The target is a MerR family transcriptional regulator from Myxococcota, possibly a single domain of it.

Target sequence: MNIGELSKLSGASARSIRHYEKSGLLVSRRRSNGYRDFGPEAVPRVQHIVRMIGLGFSLEEIGTFSPCMFTREASGICPDALATHQAKLADIERRISDLESRRARLVETLTQAARPSATRRRK

Starting minibinder sequence: NHPREIARILAPSVARRLPRLIRRYRETARRAGGGRGERRAERDLREIMPLRETLAELLRMIAEMASQ

A model of the two together, with the target as the first chain:
């Protein structure tokens, strides 16, 4: 398929698709007329790249596990892809934990402000 | 060590904690009743809300990988 067809089917712009190819995440062949020709597997690959970008992965990180992700469909979870997704999940957990602690300190401040002269100032 | 087992352990914890955190921050903002306490709680809520979408998509992707 040409880049215009791939763009329509995947929802990514042609500029983005060229960028993904330049980054090594997509493979195309050239037709005799010089235009790019993508195999049918390019659609799910672009859709996956778009999803991972939306999760905050860089193209470099996606490239780290990209070869495994593009092997046979019958393969289980790729070790590099799993590790990368676990790292993002762990990052979300750390953000949640930090915010939980921040809220607890805010609640403590509100509770202390309701008590007359009983509290010492925090640093 | 099994990838599906690890995702099963981590995902439920995060999935419960995030909605609970949002509810508790909203409650905290109401208890503050205005001023700096309410503004701090609302600022933190604005930081939290994007995590809902990110977590949902991340968990969907993990589930898709595990279903192969």

Nothing here is measured in a laboratory: all structures are computed, and every effect is a prediction.

The first trial is Y25Q/P50R/L55S. In the binder's first helix, Tyr25 packs against target Leu99 and Arg103 and hydrogen bonds to their backbone; in the second, Pro50 has no steady contact and Leu55 grazes target Leu89 and Ile92. Predicted binding is much looser than for the starting design, which is retained. The binder shifts, bringing Gln25 to target Leu110, Ser55 to target Glu93 and Arg50 near target Arg95. That last pairing may be repulsive, although no change is tested alone.

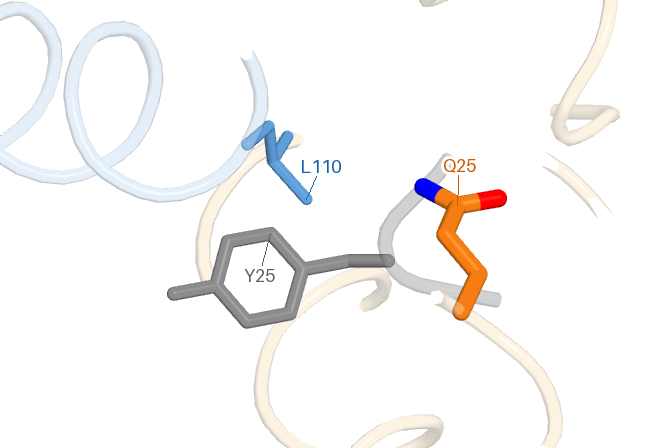
Y25Q near target Leu110, with the old binder laid onto the new pose; the old side chain is gray, the new one orange and target residues blue. These views use one predicted model apiece and draw its polar contacts as dashes; a bond that most other predictions lack is treated as absent in the text.

Next comes A32K/G37D/M65E. Binder Ala32 rests on target Leu110, Gly37 lies at the edge of target Leu106, and Met65 packs against target Ala81, Leu82 and His85. The starting design is expected to remain by far the better binder. The variant cannot be placed reliably on the target, perhaps because each change brings a charge to a largely nonpolar surface.

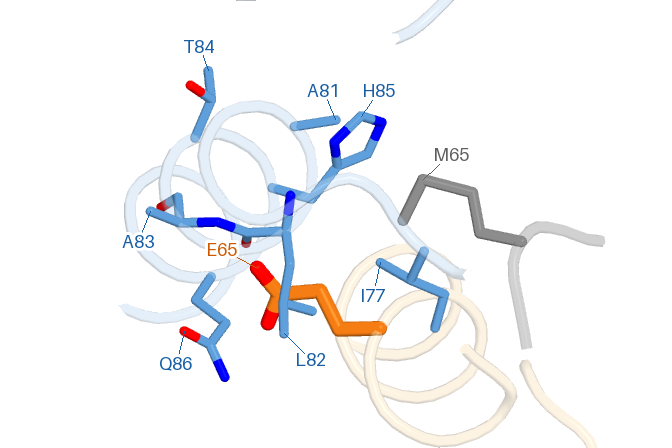
M65E laid onto the earlier pose, near target Ala81, Leu82 and His85.

R24P/E57S replaces binder Arg24, which lies against the like-charged target Arg103, and Glu57, which packs on target Arg51 and Leu55. The variant is predicted to perform much worse and is dropped. Pro24 still touches target Arg103, Ser57 only brushes target Gly54 and Leu55, and binder Leu21 loses target Ile96. Proline lacks the backbone NH needed for helical hydrogen bonding, so distortion of the first helix is a plausible cause.

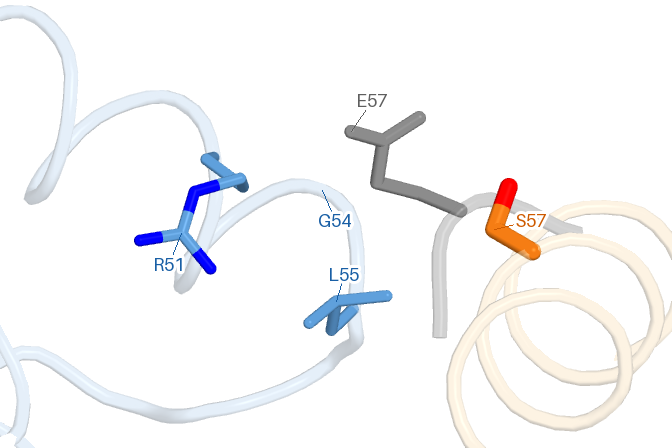
E57S with target Arg51, Gly54 and Leu55.

In L21V/R40K/A41P, the original Leu21 packs on target Ile96, Leu99 and Glu100, while binder Arg40 and, marginally, Ala41 meet target Leu106. The prediction places this variant far below the starting design. No dependable pose emerges. Valine's shorter reach and a proline within the second helix could both contribute.

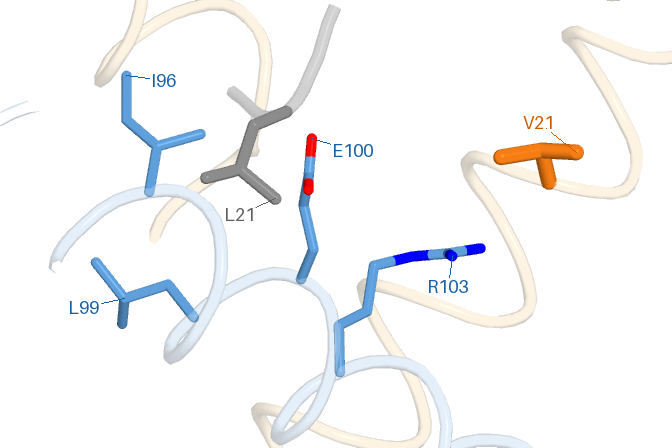
L21V laid onto the earlier pose, near target Ile96, Leu99, Glu100 and Arg103.

Y25F/L51F/L58F alters binder Tyr25, Leu51, which lies along target Arg95, and Leu58, which sits among target Leu55, His85, Lys88 and Leu89. Binding is likely much looser by prediction, and the changes are discarded. The binding arrangement becomes uncertain. Phenylalanine preserves nonpolar character, but its rigid ring may not fit where leucine does, particularly in the enclosed site at position 58.

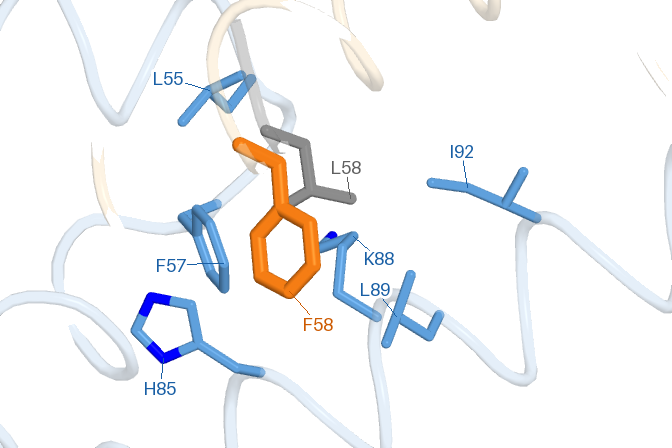
L58F with target Leu55, His85, Lys88 and Leu89.

With A11L/D44E, the residues replaced are binder Ala11, which just reaches target Leu89, and Asp44, which packs on target Leu99 and forms a salt bridge with target Arg102. The starting design is expected to stay well ahead. Leu11 finds no steady partner. Glu44 keeps the salt bridge but not the leucine contact, and binder Glu47 loses its bridge to target Arg95. The longer acid may disturb this cluster of charges, though the alanine replacement could also matter.

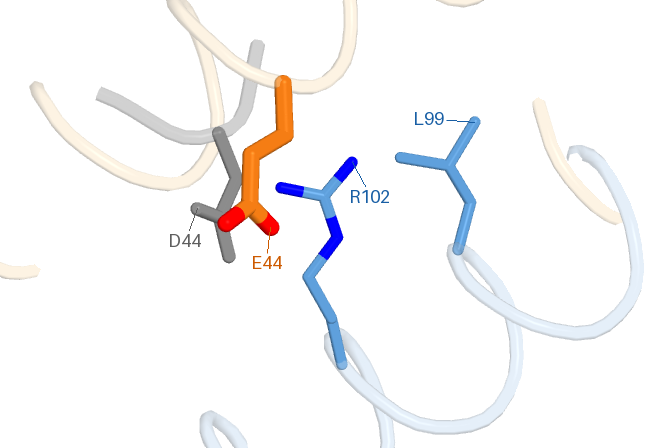
D44E with target Leu99 and Arg102.

A32M/L51D changes the binder residues lying on target Leu110 and Arg95, respectively. Modelled against the target, the variant performs far worse and is set aside. It has no reliable pose. Although aspartate could complement the arginine, it removes nonpolar packing and favors helices poorly, while methionine may crowd the space occupied by alanine.

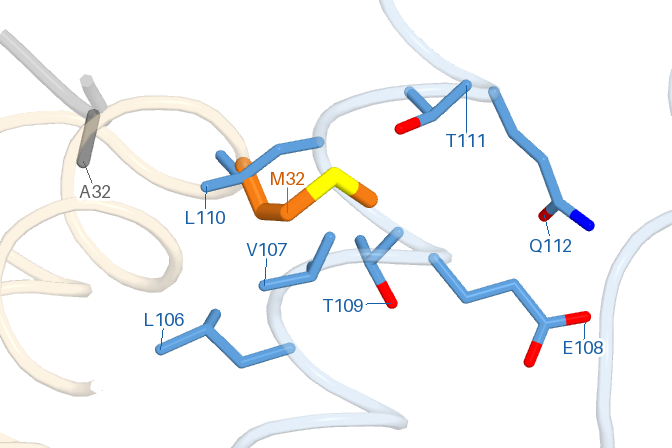
A32M laid onto the earlier pose, near target Leu106, Val107, Leu110 and Thr111.

The following trial is V14P/D44S/I48F. Binder Val14 touches target Glu93, Asp44 pairs with target Arg102, and both Asp44 and Ile48 contact target Leu99. The computed outcome falls far below the starting design, which again stays. Its placement is unresolved. A helical proline, the removal of a salt-bridging acid and a bulky ring are all possible causes.

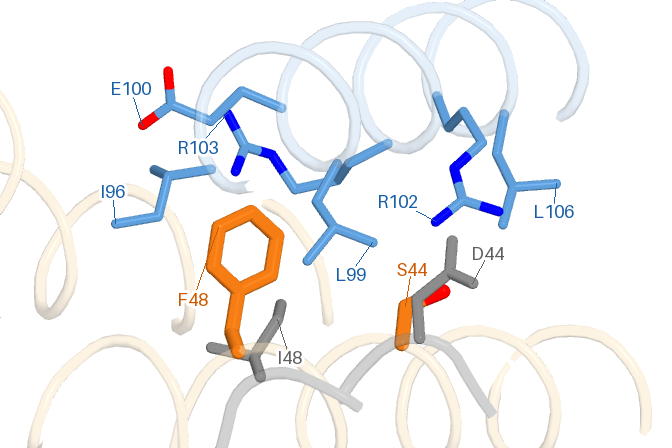
I48F and D44S with target Ile96, Leu99, Arg102 and Arg103.

Y25Q/G37F replaces the binder tyrosine on target Leu99 and Arg103 and the glycine beside target Leu106. Much looser binding is predicted, so neither change is kept. No convincing complex forms in the model. A large ring may be hard to accommodate in place of glycine, but without reliable contacts the cause remains open.

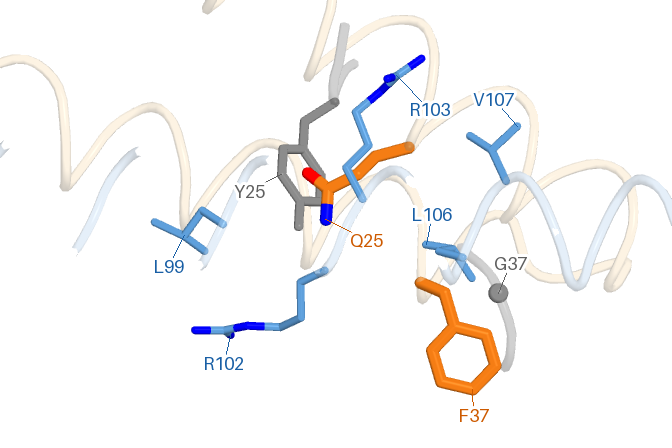
Y25Q and G37F laid onto the earlier pose, near target Leu99, Arg103 and Leu106.

I48L/E57S/M65I lies wholly in the binder's second helix. Ile48 contacts target Leu99, Glu57 meets target Arg51 and Leu55, and Met65 covers target Ala81, Leu82 and His85. The variant is expected to outperform the starting design and becomes the best design so far. Leu48 and Ile65 keep their predecessors' partners, whereas Ser57 makes only glancing contact. Binder Arg17 and Leu21 lose target Ile96, and Glu47 loses its bridge to target Arg95. These contacts do not explain the gain, though the nonpolar replacements may fit more snugly. The tolerance of Ser57 strengthens the suspicion that proline harmed R24P/E57S.

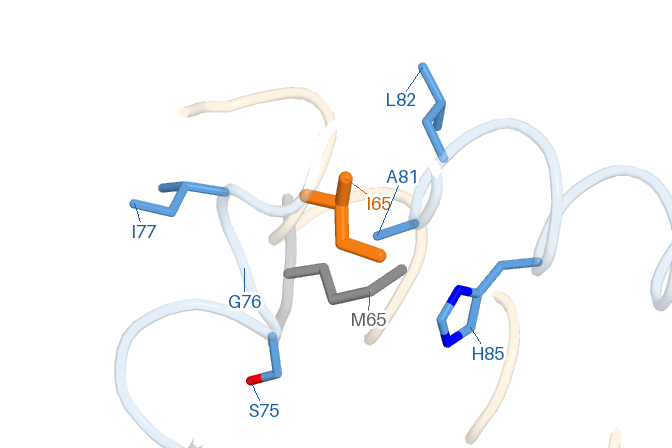
M65I with target Ala81, Leu82 and His85.

On this new background, Y25R/R40K/L55E changes binder Tyr25 at target Leu99 and Arg103, Arg40 at target Leu106, and Leu55 near target Leu89 and Ile92. The variant is predicted to perform much worse than the best design so far and is dropped. The pose moves: Arg25 reaches target Leu110, Lys40 approaches target Arg102, and Glu55 lies against target Glu93 and Ile96. Binder Arg17 loses its polar links to target Ser97 and Glu100. The like-charge pairings probably count against this arrangement.

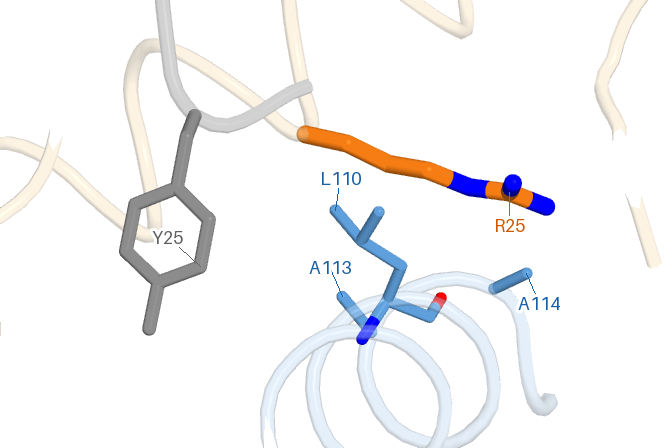
Y25R near target Leu110, Ala113 and Ala114, with the old binder laid onto the new pose.

S57I/Q68S replaces binder Ser57, at the margin of target Gly54 and Leu55, and the terminal Gln68, which touches target Gly76. The prediction puts it below the best design so far, which is retained. Ile57 gains target Phe57 and Ser68 has no steady contact. Meanwhile, binder Thr54 and Met61 lose target Leu55, and Leu59 loses target Leu89. The new nonpolar contact may come at the expense of neighboring packing.

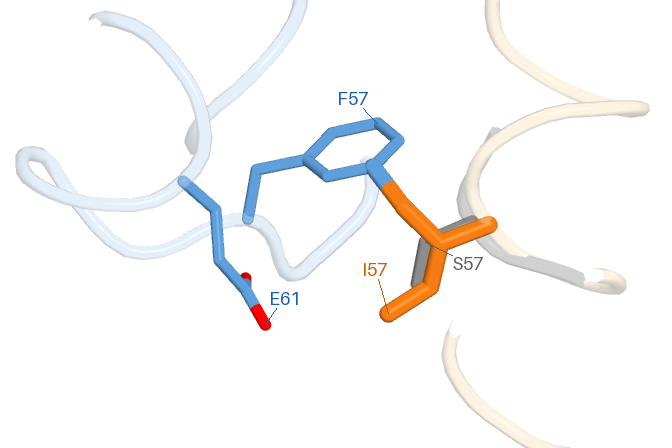
S57I near target Phe57 and Glu61, with the old binder laid onto the new pose.

Y25Q/M61A replaces binder Tyr25, still on target Leu99 and Arg103, and Met61, which contacts target Leu55 and His85. Binding is predicted to be tighter, and both changes enter the best design so far. Gln25 packs on target Arg103, and Ala61 retains target Leu55. Binder Glu47 regains its bridge to target Arg95, while Arg40 leaves target Leu106. Smaller side chains may let the helices settle better, though neither change can be credited alone. The tyrosine's hydrogen bonds appear dispensable here, so the earlier Y25Q results may reflect the accompanying changes or the different background.

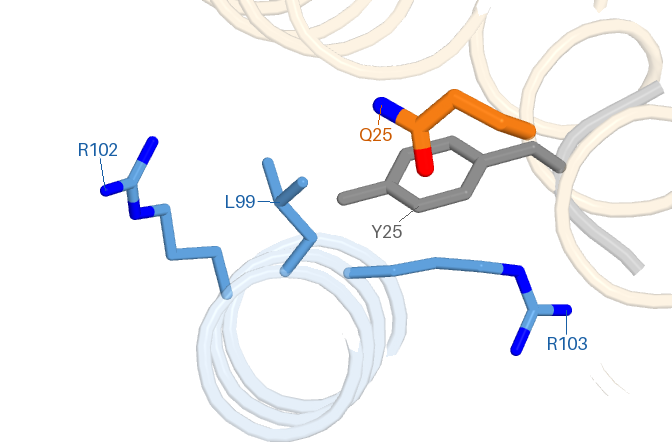
Y25Q with target Leu99, Arg102 and Arg103.

E47A/I65S follows. Binder Glu47 bridges target Arg95 and Arg102 and touches target Leu99, while Ile65 packs on target Ala81, Leu82 and His85. The best design so far is expected to remain much the better binder. The variant lacks a trustworthy pose, plausibly because it gives up charge pairing and a distant nonpolar anchor at once.

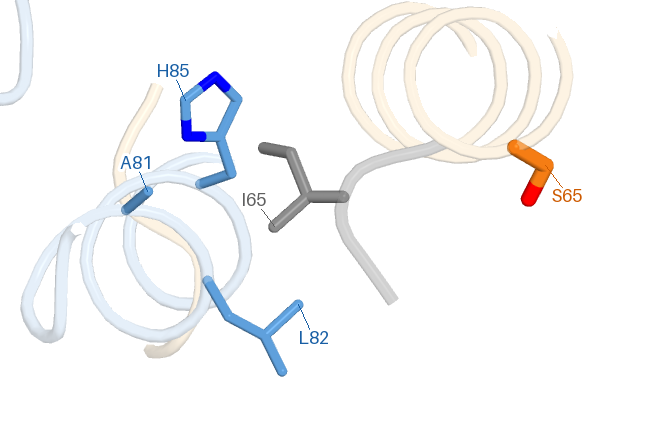
I65S laid onto the earlier pose, near target Ala81, Leu82 and His85.

L18H/L21Q/L59R replaces the binder leucines lying on target Ile96, on target Leu99 and Glu100, and on target Leu89, respectively. In the model, the variant performs far worse and is discarded. The binder repositions, leaving His18 and Gln21 without steady contacts and pulling Arg24, Gln25 and Thr28 off target Arg103. Arg59 forms a salt bridge with target Glu93, which apparently cannot make up for the lost packing.

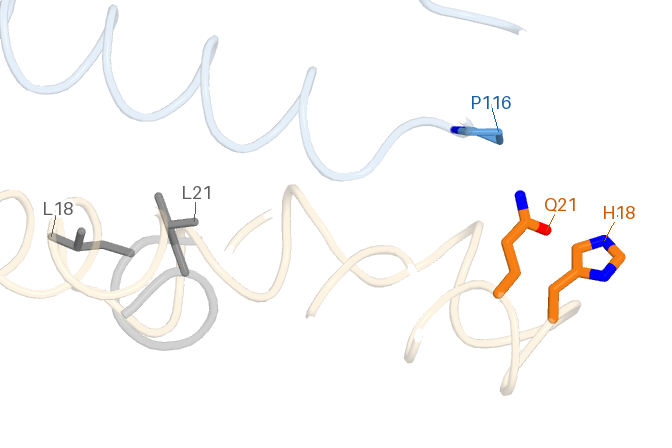
L21Q and L18H with target Pro116, the old binder laid onto the new pose.

In L21Q/R24E/A32L, binder Leu21 initially contacts target Leu99 and Glu100, Arg24 packs on target Arg103 with a backbone hydrogen bond, and Ala32 touches target Leu110. The computed result is far below the best design so far, and the changes are not adopted. In a shifted pose, Leu32 meets target Val107, while neither Gln21 nor Glu24 holds a contact. The acid thus forms no bridge to target Arg103, and the loss of leucine packing may again help dislodge the first helix.

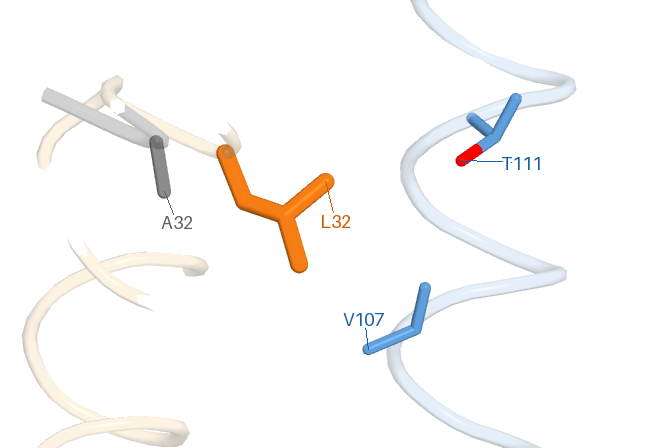
A32L near target Val107 and Thr111, with the old binder laid onto the new pose.

The best design overall carries Y25Q/I48L/E57S/M61A/M65I. It has a confidently modelled interface and is predicted to bind far better than the starting design.

Final sequence: NHPREIARILAPSVARRLPRLIRRQRETARRAGGGRGERRAERDLRELMPLRETLASLLRAIAEIASQ

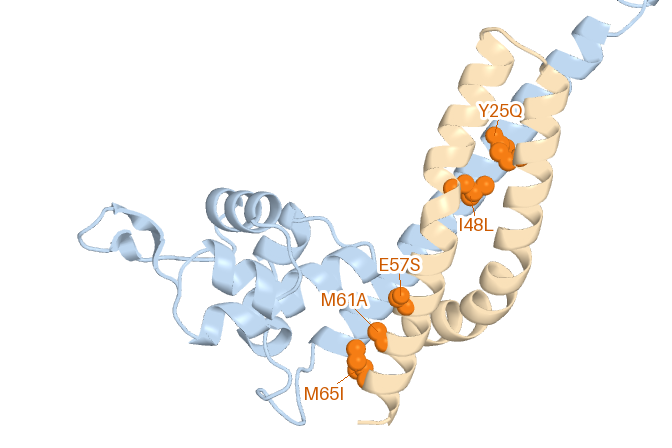
The final complex, with the target pale blue, the binder pale orange and side chains that differ from the start as orange spheres.

The predictions favor a binder that lays two helices along the target's nonpolar residues from Ala81 to Leu110 and also reaches target Leu55. Leucines at binder positions 18, 21 and 48 cover target Ile96 and Leu99. Binder Leu58, Leu59 and Ile62 cover the region around target His85 and Leu89, and a nonpolar residue at position 65 meets target Ala81 and Leu82. Small side chains suit binder positions 32, 57 and 61.

Polar contacts flank this packing. Binder Asp44 and Glu47 complement target Arg102, with Glu47 also reaching target Arg95, and binder Arg17 engages target Glu93, Ser97 and Glu100. Binder Arg24, Gln25 and Thr28 gather around target Arg103, while Arg31 meets target Leu110 and Thr111. Because changes are always tested in groups, individual preferences remain inferences. Taken together, the predictions disfavor new prolines within the helices, added aromatic bulk at close contacts, polar replacements for the nonpolar anchors, and new like-charge pairs across the interface.